# Antibody variants against collagen XVI

The target is human collagen alpha-1(XVI) chain (COL16A1).

Target sequence: GFNLIHRLSLMKTSAIKKIRNPKGPLILRLGAAPVTQPTRRVFPRGLPEEFALVLTLLLKKHTHQKTWYLFQVTDANGYPQISLEVNSQERSLELRAQGQDGDFVSCIFPVPQLFDLRWHKLMLSVAGRVASVHVDCSSASSQPLGPRRPMRPVGHVFLGLDAEQGKPVSFDLQQVHIYCDP

Starting antibody Fv, numbered sequentially along each chain: VH: QVQLVESGGGLVKPGGSLRLSCAASGFTFSNYWMHWIRQAPGKGLEWVSYIYSRGSYTYYADSVKGRFTISRDNAKSSLYLQMNSLRAEDTAVYYCARTYSGRYYFDYWGQGTLVTVSS VL: DIQMTQSPSSLSASVGDRVTITCQASQDISNYLNWYQQKPGKAPKLLIYAASNLQTGVPSRFSGSGSGTDFTFTISGLQPEDIATYYCQQYDNRPYTFGGGTKVEIK

This is the structural model for those sequences.
Amino acid sequence: GFNLIHRLSLMKTSAIKKIRNPKGPLILRLGAAPVTQPTRRVFPRGLPEEFALVLTLLLKKHTHQKTWYLFQVTDANGYPQISLEVNSQERSLELRAQGQDGDFVSCIFPVPQLFDLRWHKLMLSVAGRVASVHVDCSSASSQPLGPRRPMRPVGHVFLGLDAEQGKPVSFDLQQVHIYCDP
Amino acid sequence: QVQLVESGGGLVKPGGSLRLSCAASGFTFSNYWMHWIRQAPGKGLEWVSYIYSRGSYTYYADSVKGRFTISRDNAKSSLYLQMNSLRAEDTAVYYCARTYSGRYYFDYWGQGTLVTVSS
Amino acid sequence: DIQMTQSPSSLSASVGDRVTITCQASQDISNYLNWYQQKPGKAPKLLIYAASNLQTGVPSRFSGSGSGTDFTFTISGLQPEDIATYYCQQYDNRPYTFGGGTKVEIK
């Protein structure tokens, strides 16, 4: 698997506060600086077409009026290849990816449990024509996903990007991994 | 191919109301934020409003806030602008346009519909 | 609101001339600036996004540069079909604002 804490250089980013947690992994407090790296440095062969994204995160109260990208990969021109969008008003996640037809394919996952100001483990699995979301020990919520364009190893990877203003979004993180075999 | 077609423009007296429509085709309407932009005759472009791809979030320019209401019907691939308490300075061609989100460019525009507010 | 100051407001040039239009933002907008062309009676058309990137299908004689507050749009060899009004537009923050426009005419 890919440890994105290392691949996005989060430990080497001085503006990101690191909080020791005696009961678990180190806490990274995001929002003070942009979290981005060239896709070639994070995924040298591009993000796999089938993958699992796993995060252990804490969403904060002040994001409740925002829509923002928890995870996004762009192309060289800044146009999105794939996005996992948090809609705090609807309490949902939306996965959008470039489709084979030149438009985006998408699916939406209700996740009200993420918005209770407590730590959660979130898993997104993308396999074939299906995407699935787990929160903690819950049953997977699965949605059909249309045919996607292959991911290209260009552009930038972002973690915590405001969809409206393009600024860093505040949240706390303990884990973020990509697994190629979901 | 992407198409956006505005309708509902016309002549209206000050203080009146008008509802504009924008019919979208050739793309998955619910993937995109939608905007209204206007241009007074012989003048430049002024952004008016946007609506989030699923309708739950909107924003308005100060010049229209409280008088105009943007809405969308994703099942009909249609965008609307309800214009109330119209003033002479609202006279313009009104365009609809799309973006992926607020930080992207208007890649497709409609041809516009003229609203004339005159006594 | 972010103010966009565009100059000149109009210009005349000969076919083949290099044409330069400038746009200044009232605050740092990074590279979140677009250039549009609007021909008479038509909707605007995107030419340049993110300050310097050519939209698909736009001729290579069009270019853009700049970041922060100062931006430049260039037509390297003016053609008769380039008669239009050109607008810059920032998309860094709402409300999204346009420059006042530059009307380009052929001598």
């Amino acid at each position: 698997g890919f440890n994105l804490i290392h691949r996005l250089s989060l430990m080497k980013t001085s503006a990101i506060k690191k909080i020791r947690n005696p009961k678990g992994p180190l806490i990274l407090r995001l929002g003070a600086a942009p979290v981005t790296q060239p896709t070639r440095r994070v995924f040298p062969r591009g993000l796999p077409e089938e993958f699992a994204l796993v995060l252990t995160l804490l969403l904060k109260k002040h994001t409740h009026q925002k829509t923002w990208y928890l995870f996004q990969v762009t192309d060289a021109n800044g146009y999105p290849q794939i996005s996992l969008e948090v809609n705090s008003q609807e309490r949902s996640l939306e996965l959008r990816a470039q489709g084979q037809d030149g438009d985006f394919v998408s699916c939406i996952f209700p996740v009200p449990q993420l918005f209770d100001l407590r730590w959660h483990k979130l898993m997104l699995s993308v396999a074939g024509r299906v995407a699935s979301v787990h929160v903690d020990c819950s049953s997977a919520s699965s949605q059909p996903l249309g045919p996607r364009r292959p991911m290209r190893p260009v552009g930038h990877v972002f973690l915590g990007l405001d969809a409206e203003q393009g600024k860093p979004v505040s949240f706390d993180l303990q884990q973020v991994h990509i697994y190629c075999d979901p | 191919q992407v198409q956006l077609v505005e309708s509902g423009g016309g002549l209206v007296k000050p203080g009146g109301s008008l509802r504009l429509s924008c019919a979208a085709s050739g793309f998955t309407f619910s993937n995109y934020w939608m905007h209204w932009i206007r241009q007074a005759p012989g003048k430049g472009l002024e952004w008016v409003s946007y609506i989030y791809s699923r309708g739950s979030y909107t924003y308005y320019a100060d010049s229209v806030k409280g008088r105009f209401t943007i809405s969308r019907d994703n099942a009909k691939s249609s965008l609307y602008l309800q214009m109330n308490s119209l003033r002479a300075e609202d006279t313009a061609v009104y365009y609809c346009a799309r973006t992926y989100s607020g930080r992207y460019y208007f890649d497709y525009w409609g041809q516009g519909t003229l609203v004339t507010v005159s006594s | 609101d972010i103010q966009m100051t565009q100059s000149p407001s109009s210009l005349s040039a000969s076919v083949g001339d290099r044409v330069t239009i400038t746009c200044q933002a009232s605050q740092d907008i990074s590279n979140y600036l677009n250039w549009y062309q609007q021909k008479p009676g038509k909707a605007p058309k995107l030419l340049i996004y993110a300050a310097s990137n050519l939209q698909t299908g736009v001729p290579s004689r069009f270019s853009g540069s700049g970041s922060g507050t100062d931006f430049t749009f260039t037509i390297s060899g003016l053609q008769p079909e380039d008669i239009a009004t050109y607008y810059c537009q920032q998309y860094d923050n709402r409300p999204y604002t346009f420059g006042g426009g530059t009307k380009v005419e052929i001598k």

All structures and outcomes here come from computer prediction, not laboratory measurement.

## Variant 1

Problem: The heavy chain changes S to D at position 53 and R to W at position 54. S53 grazes target R96, while R54 forms salt bridges with target E90 and E94 and rests against I108. What happens to predicted binding?

Solution: It is greatly reduced, and the antibody cannot be placed reliably. Adding an acid and removing a positive charge beside target glutamates is probably unfavorable, though neither change is tested alone.

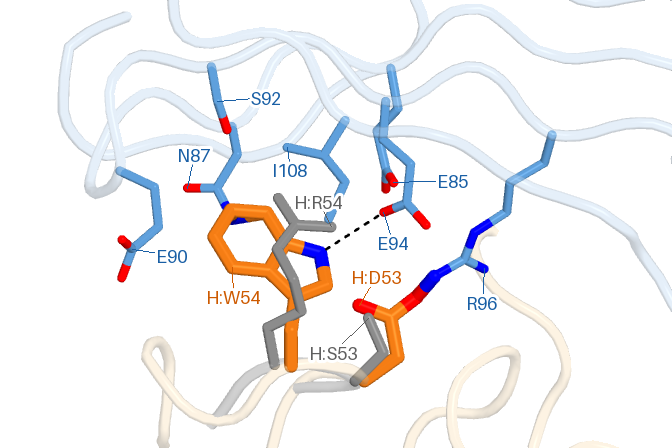
Heavy S to D at position 53 and R to W at position 54 (old gray, new orange), with target E90, E94, R96 and I108 in blue. Dashes in these pictures mark polar contacts in a single prediction; the text counts only contacts that most of the models share.

## Variant 2

Problem: The heavy chain changes Y to W at position 52 and Y to P at position 105. Y52 touches target T67 and hydrogen-bonds to E85 and N87; Y105 leans on target Y79. How does the pair fare?

Solution: Predicted binding is improved, making this the parent. Heavy W52 keeps only the target T67 contact, and P105 merely brushes Y79. Heavy Y104 now engages target G78 and Y79, so proline may shape the loop favorably, but the two changes are not separated.

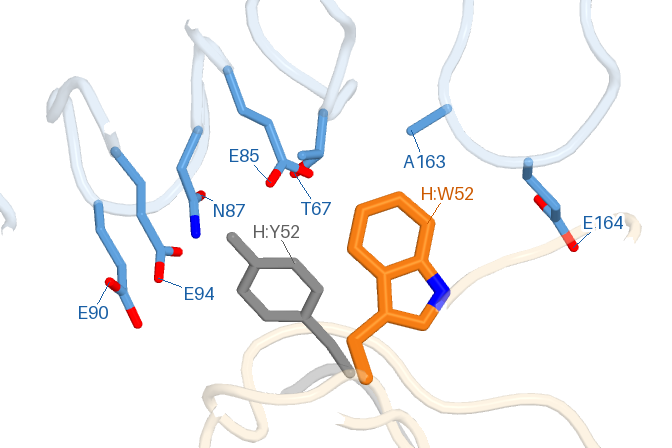
Heavy Y to W at position 52, with target T67, E85 and N87.

## Variant 3

Problem: The heavy chain changes Y to H at position 32, R to G at position 54 and Y to M at position 100. Y32 hydrogen-bonds to target D103, R54 meets target E94 and I108, and Y100 lies against target Y79, P80, R96 and F104. What follows?

Solution: The predicted loss is large, with no dependable model of the complex. Giving up a salt bridge and a well-surrounded aromatic ring is a plausible cause, although no single change can be blamed.

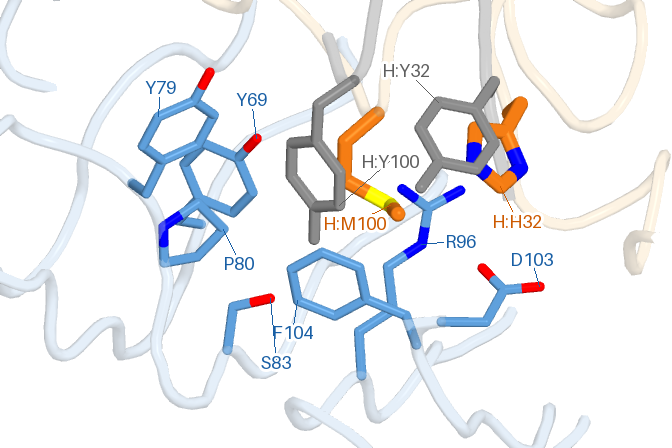
Heavy Y to M at position 100 and Y to H at position 32, with target P80, R96, D103 and F104.

## Variant 4

Problem: The heavy chain changes W to Y at position 52 and S to K at position 53. W52 contacts target T67, and S53 just reaches target R96. Does predicted affinity move?

Solution: It is essentially unchanged, so the parent stays. Heavy Y52 regains hydrogen bonds to target E85 and N87, and K53 forms salt bridges with target E85 and E94. Repulsion from nearby target R96 may offset these.

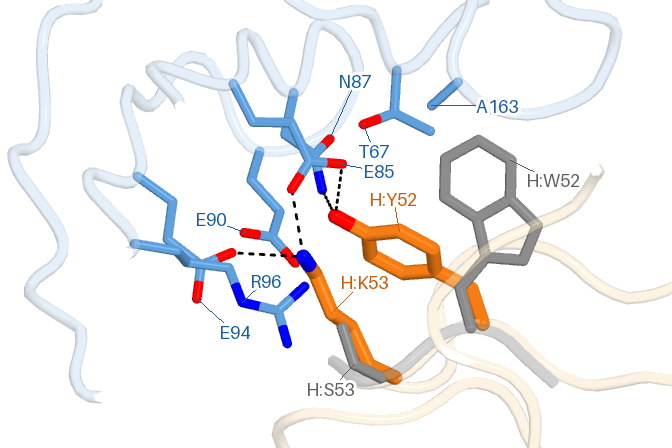
Heavy W to Y at position 52 and S to K at position 53, with target E85, N87, E94 and R96.

## Variant 5

Problem: Heavy W to Y at position 52 and S to Q at position 53 accompany light Y to F at position 96. Heavy W52 touches target T67, heavy S53 grazes target R96, and light Y96 has no lasting contact. What is expected?

Solution: A slight predicted gain makes this the parent. Heavy Y52 hydrogen-bonds to target T67 and E85, and Q53 to target E85 and E94. A neutral amide may satisfy these acids without repelling target R96, though the other changes could contribute.

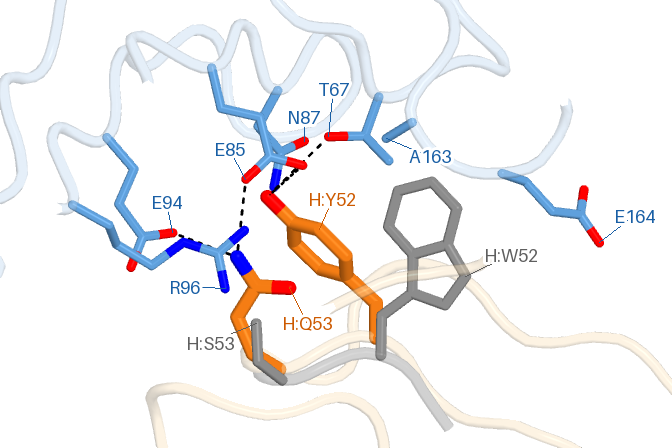
Heavy W to Y at position 52 and S to Q at position 53, with target T67, E85, E94 and R96.

## Variant 6

Problem: The light chain changes N to D at position 93 and R to Q at position 94. N93 hydrogen-bonds to target Q165; R94 forms a salt bridge with target E164. What is the effect?

Solution: Predicted binding is about the same. Light D93 and Q94 hydrogen-bond to the same respective partners, which may compensate for the lost salt bridge.

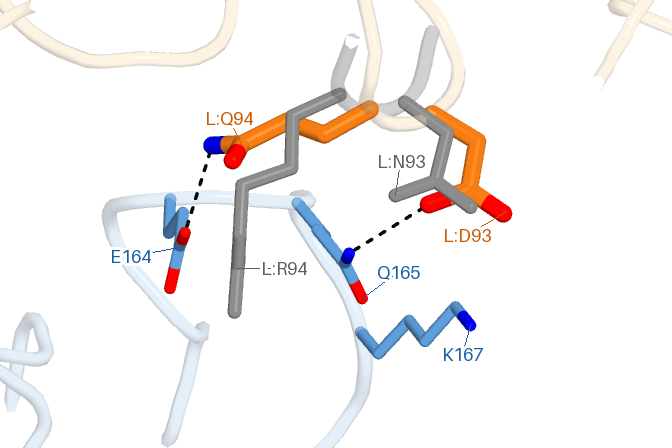
Light N to D at position 93 and R to Q at position 94, with target E164 and Q165.

## Variant 7

Problem: The light chain changes D to L at position 92, N to T at position 93 and F to N at position 96. D92 skims target Q165, N93 hydrogen-bonds to it, and F96 lacks a steady partner. How does this compare with the parent?

Solution: Predicted affinity holds level. None of the new residues keeps hold of the target, suggesting that the bond to target Q165 is dispensable.

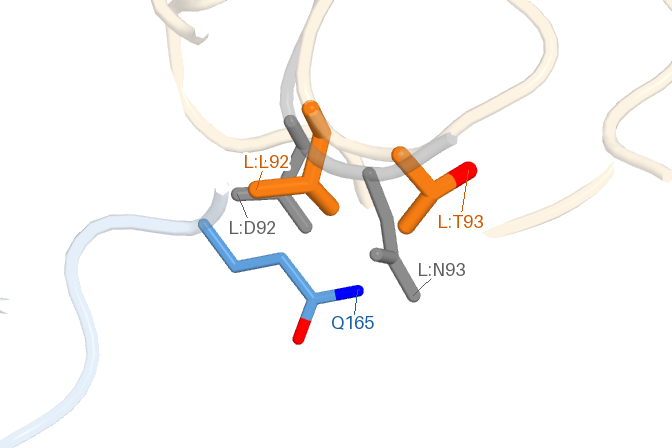
Light D to L at position 92 and N to T at position 93, with target Q165.

## Variant 8

Problem: The light chain changes R to H at position 94 and F to Y at position 96. Only R94 has a steady target partner, E164. What results?

Solution: There is no clear predicted gain or loss. Light H94 hydrogen-bonds to target E164, perhaps standing in for the salt bridge, while light Y96 hardly reaches that glutamate.

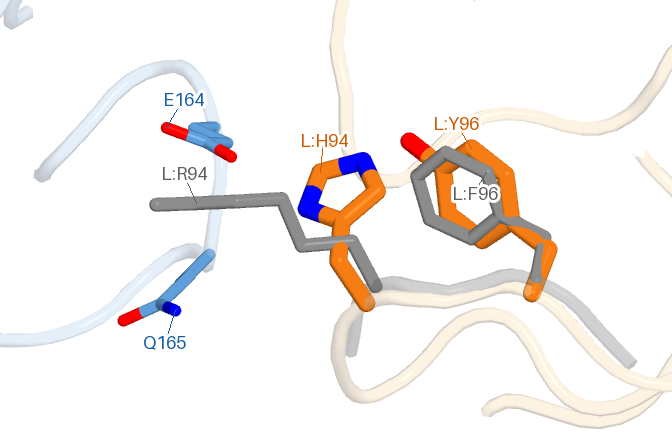
Light R to H at position 94 and F to Y at position 96, with target E164 and Q165.

## Variant 9

Problem: The light chain changes Q to H at position 55, N to D at position 93 and F to Y at position 96. Of these, only N93 consistently contacts the target, at Q165. Does the prediction shift?

Solution: Modelled binding is effectively unchanged. Light D93 preserves the hydrogen bond, H55 finds no partner and Y96 brushes target E164, so the changes seem to add little.

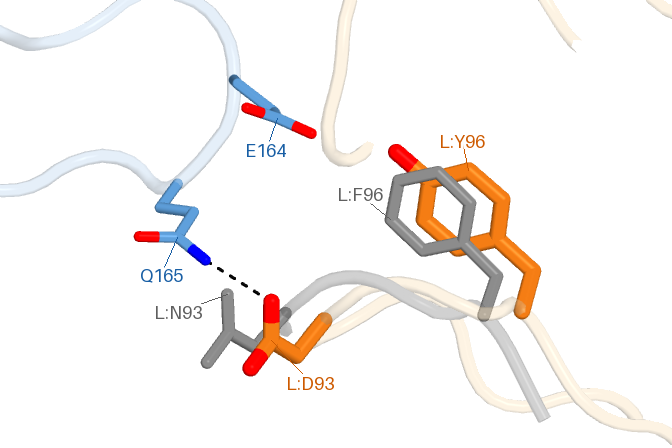
Light N to D at position 93 and F to Y at position 96, with target E164 and Q165.

## Variant 10

Problem: The light chain changes Q to H at position 55 and N to D at position 93. Q55 has no stable contact, and N93 hydrogen-bonds to target Q165. How does this variant fare?

Solution: The pair is expected to enhance affinity and is carried forward. Light H55 still lacks a partner and D93 only grazes target Q165, so their own contacts do not explain the gain. Elsewhere, heavy S56 gains a backbone hydrogen bond to target Q89, and heavy Y57 meets target E164. Comparison with variant 9 favors F over Y at light position 96 in this background.

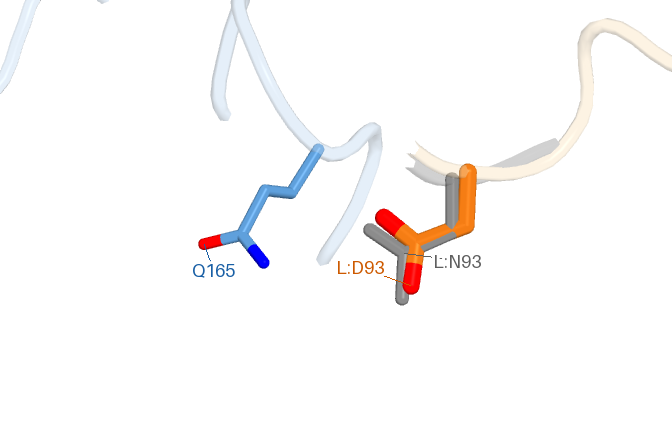
Light N to D at position 93, with target Q165.

## Variant 11

Problem: The heavy chain changes Y to R at position 59, where tyrosine makes no persistent target contact. What does arginine do?

Solution: It leaves predicted binding about where it was. Heavy R59 forms a salt bridge with target E164, but light R94 already pairs with that acid in the parent, so another partner may add little.

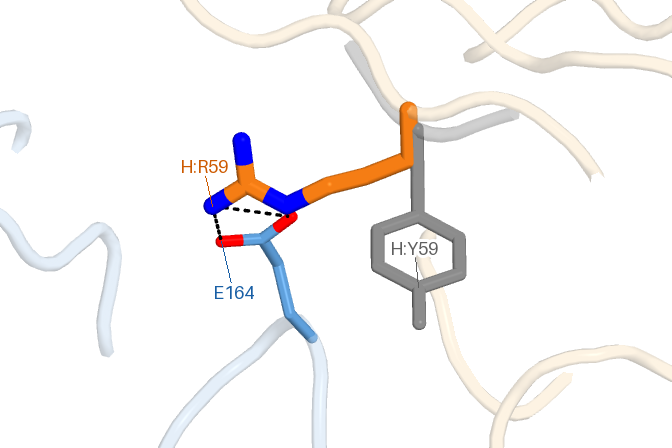
Heavy Y to R at position 59, with target E164.

## Variant 12

Problem: Heavy Y to R at position 59 joins light R to Q at position 94 and F to Y at position 96. Only light R94 steadily engages the target, at E164 and Q165. What is the outcome?

Solution: Expected affinity is similar to the parent's. Heavy R59 now supplies the salt bridge to target E164, light Q94 rests against that residue, and light Y96 has no firm contact. Moving the charge between chains appears to be an even trade.

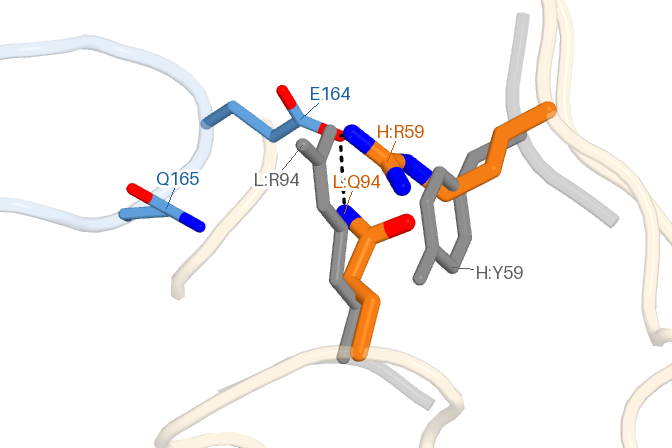
Heavy Y to R at position 59 and light R to Q at position 94, with target E164 and Q165.

## Variant 13

Problem: Heavy G to N at position 55 comes with light R to L at position 94. G55 has no regular partner; R94 pairs with target E164 and touches Q165. What happens?

Solution: Predicted binding shows little difference. Light L94 sits against target E164, and heavy N55 stays unengaged. The salt bridge again seems optional, although new contacts from heavy Y57 to target H64 and N87 may compensate.

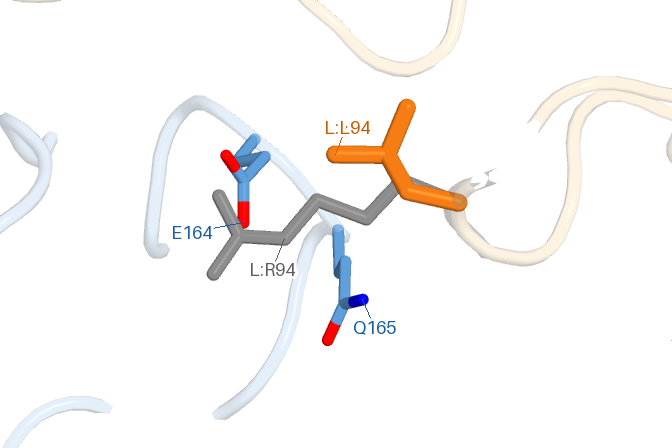
Light R to L at position 94, with target E164 and Q165.

## Variant 14

Problem: The only change is heavy G to N at position 55, a site without sustained target contact. What does it do alone?

Solution: Predicted affinity is about unchanged, and the parent stays. Asparagine also finds no partner, which probably explains the tolerance.

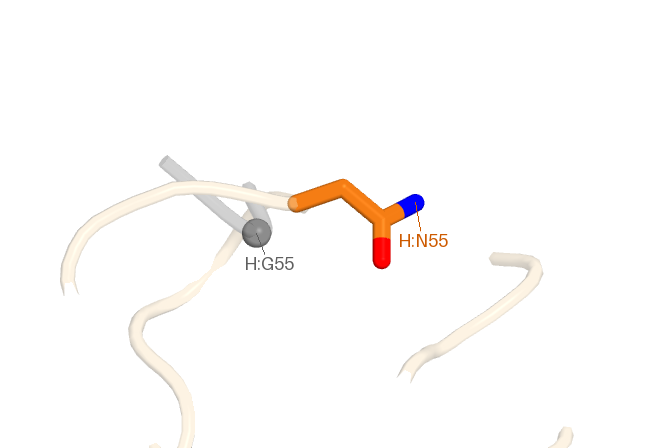
Heavy G to N at position 55, with no target residue near enough to draw.

## What the predictions favor

The best design is variant 10: VH: QVQLVESGGGLVKPGGSLRLSCAASGFTFSNYWMHWIRQAPGKGLEWVSYIYQRGSYTYYADSVKGRFTISRDNAKSSLYLQMNSLRAEDTAVYYCARTYSGRYPFDYWGQGTLVTVSS VL: DIQMTQSPSSLSASVGDRVTITCQASQDISNYLNWYQQKPGKAPKLLIYAASNLHTGVPSRFSGSGSGTDFTFTISGLQPEDIATYYCQQYDDRPFTFGGGTKVEIK

It shows a large predicted gain over the start. Its heavy chain carries S to Q at position 53 and Y to P at position 105, with Y52 restored. Its light chain carries Q to H at position 55, N to D at position 93 and Y to F at position 96.

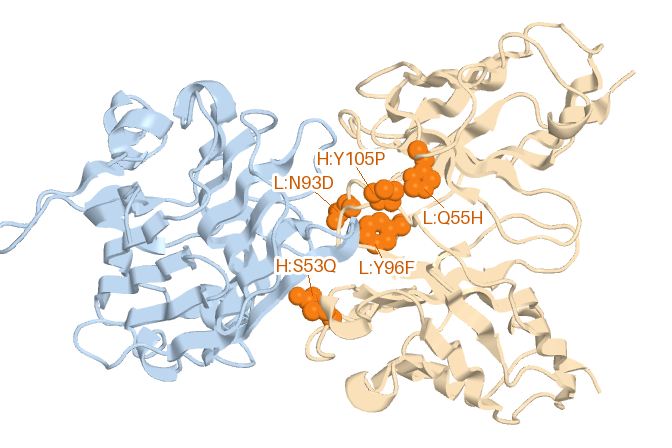
The final complex, with the target pale blue, the antibody pale orange and side chains that differ from the start as orange spheres.

The heavy chain carries most of the modelled interface. In its second binding loop, the predictions favor hydrogen-bonding Y52 and neutral Q53 near target E85, and positive R54 beside target E90 and E94. Heavy T28, N31 and Y32 add polar contacts around target D103 and F104. Aromatic heavy Y100 fits against target P80, R96 and F104, while heavy Y104 and P105 cover target Y79.

Light position 94 tolerates varied side chains, and an extra positive charge near target E164 brings no predicted benefit. Light H55, D93 and F96 are favored together, for reasons their contacts leave unclear. The combinations to avoid are those that remove heavy R54 while adding an acid beside it or replacing heavy Y32 and Y100.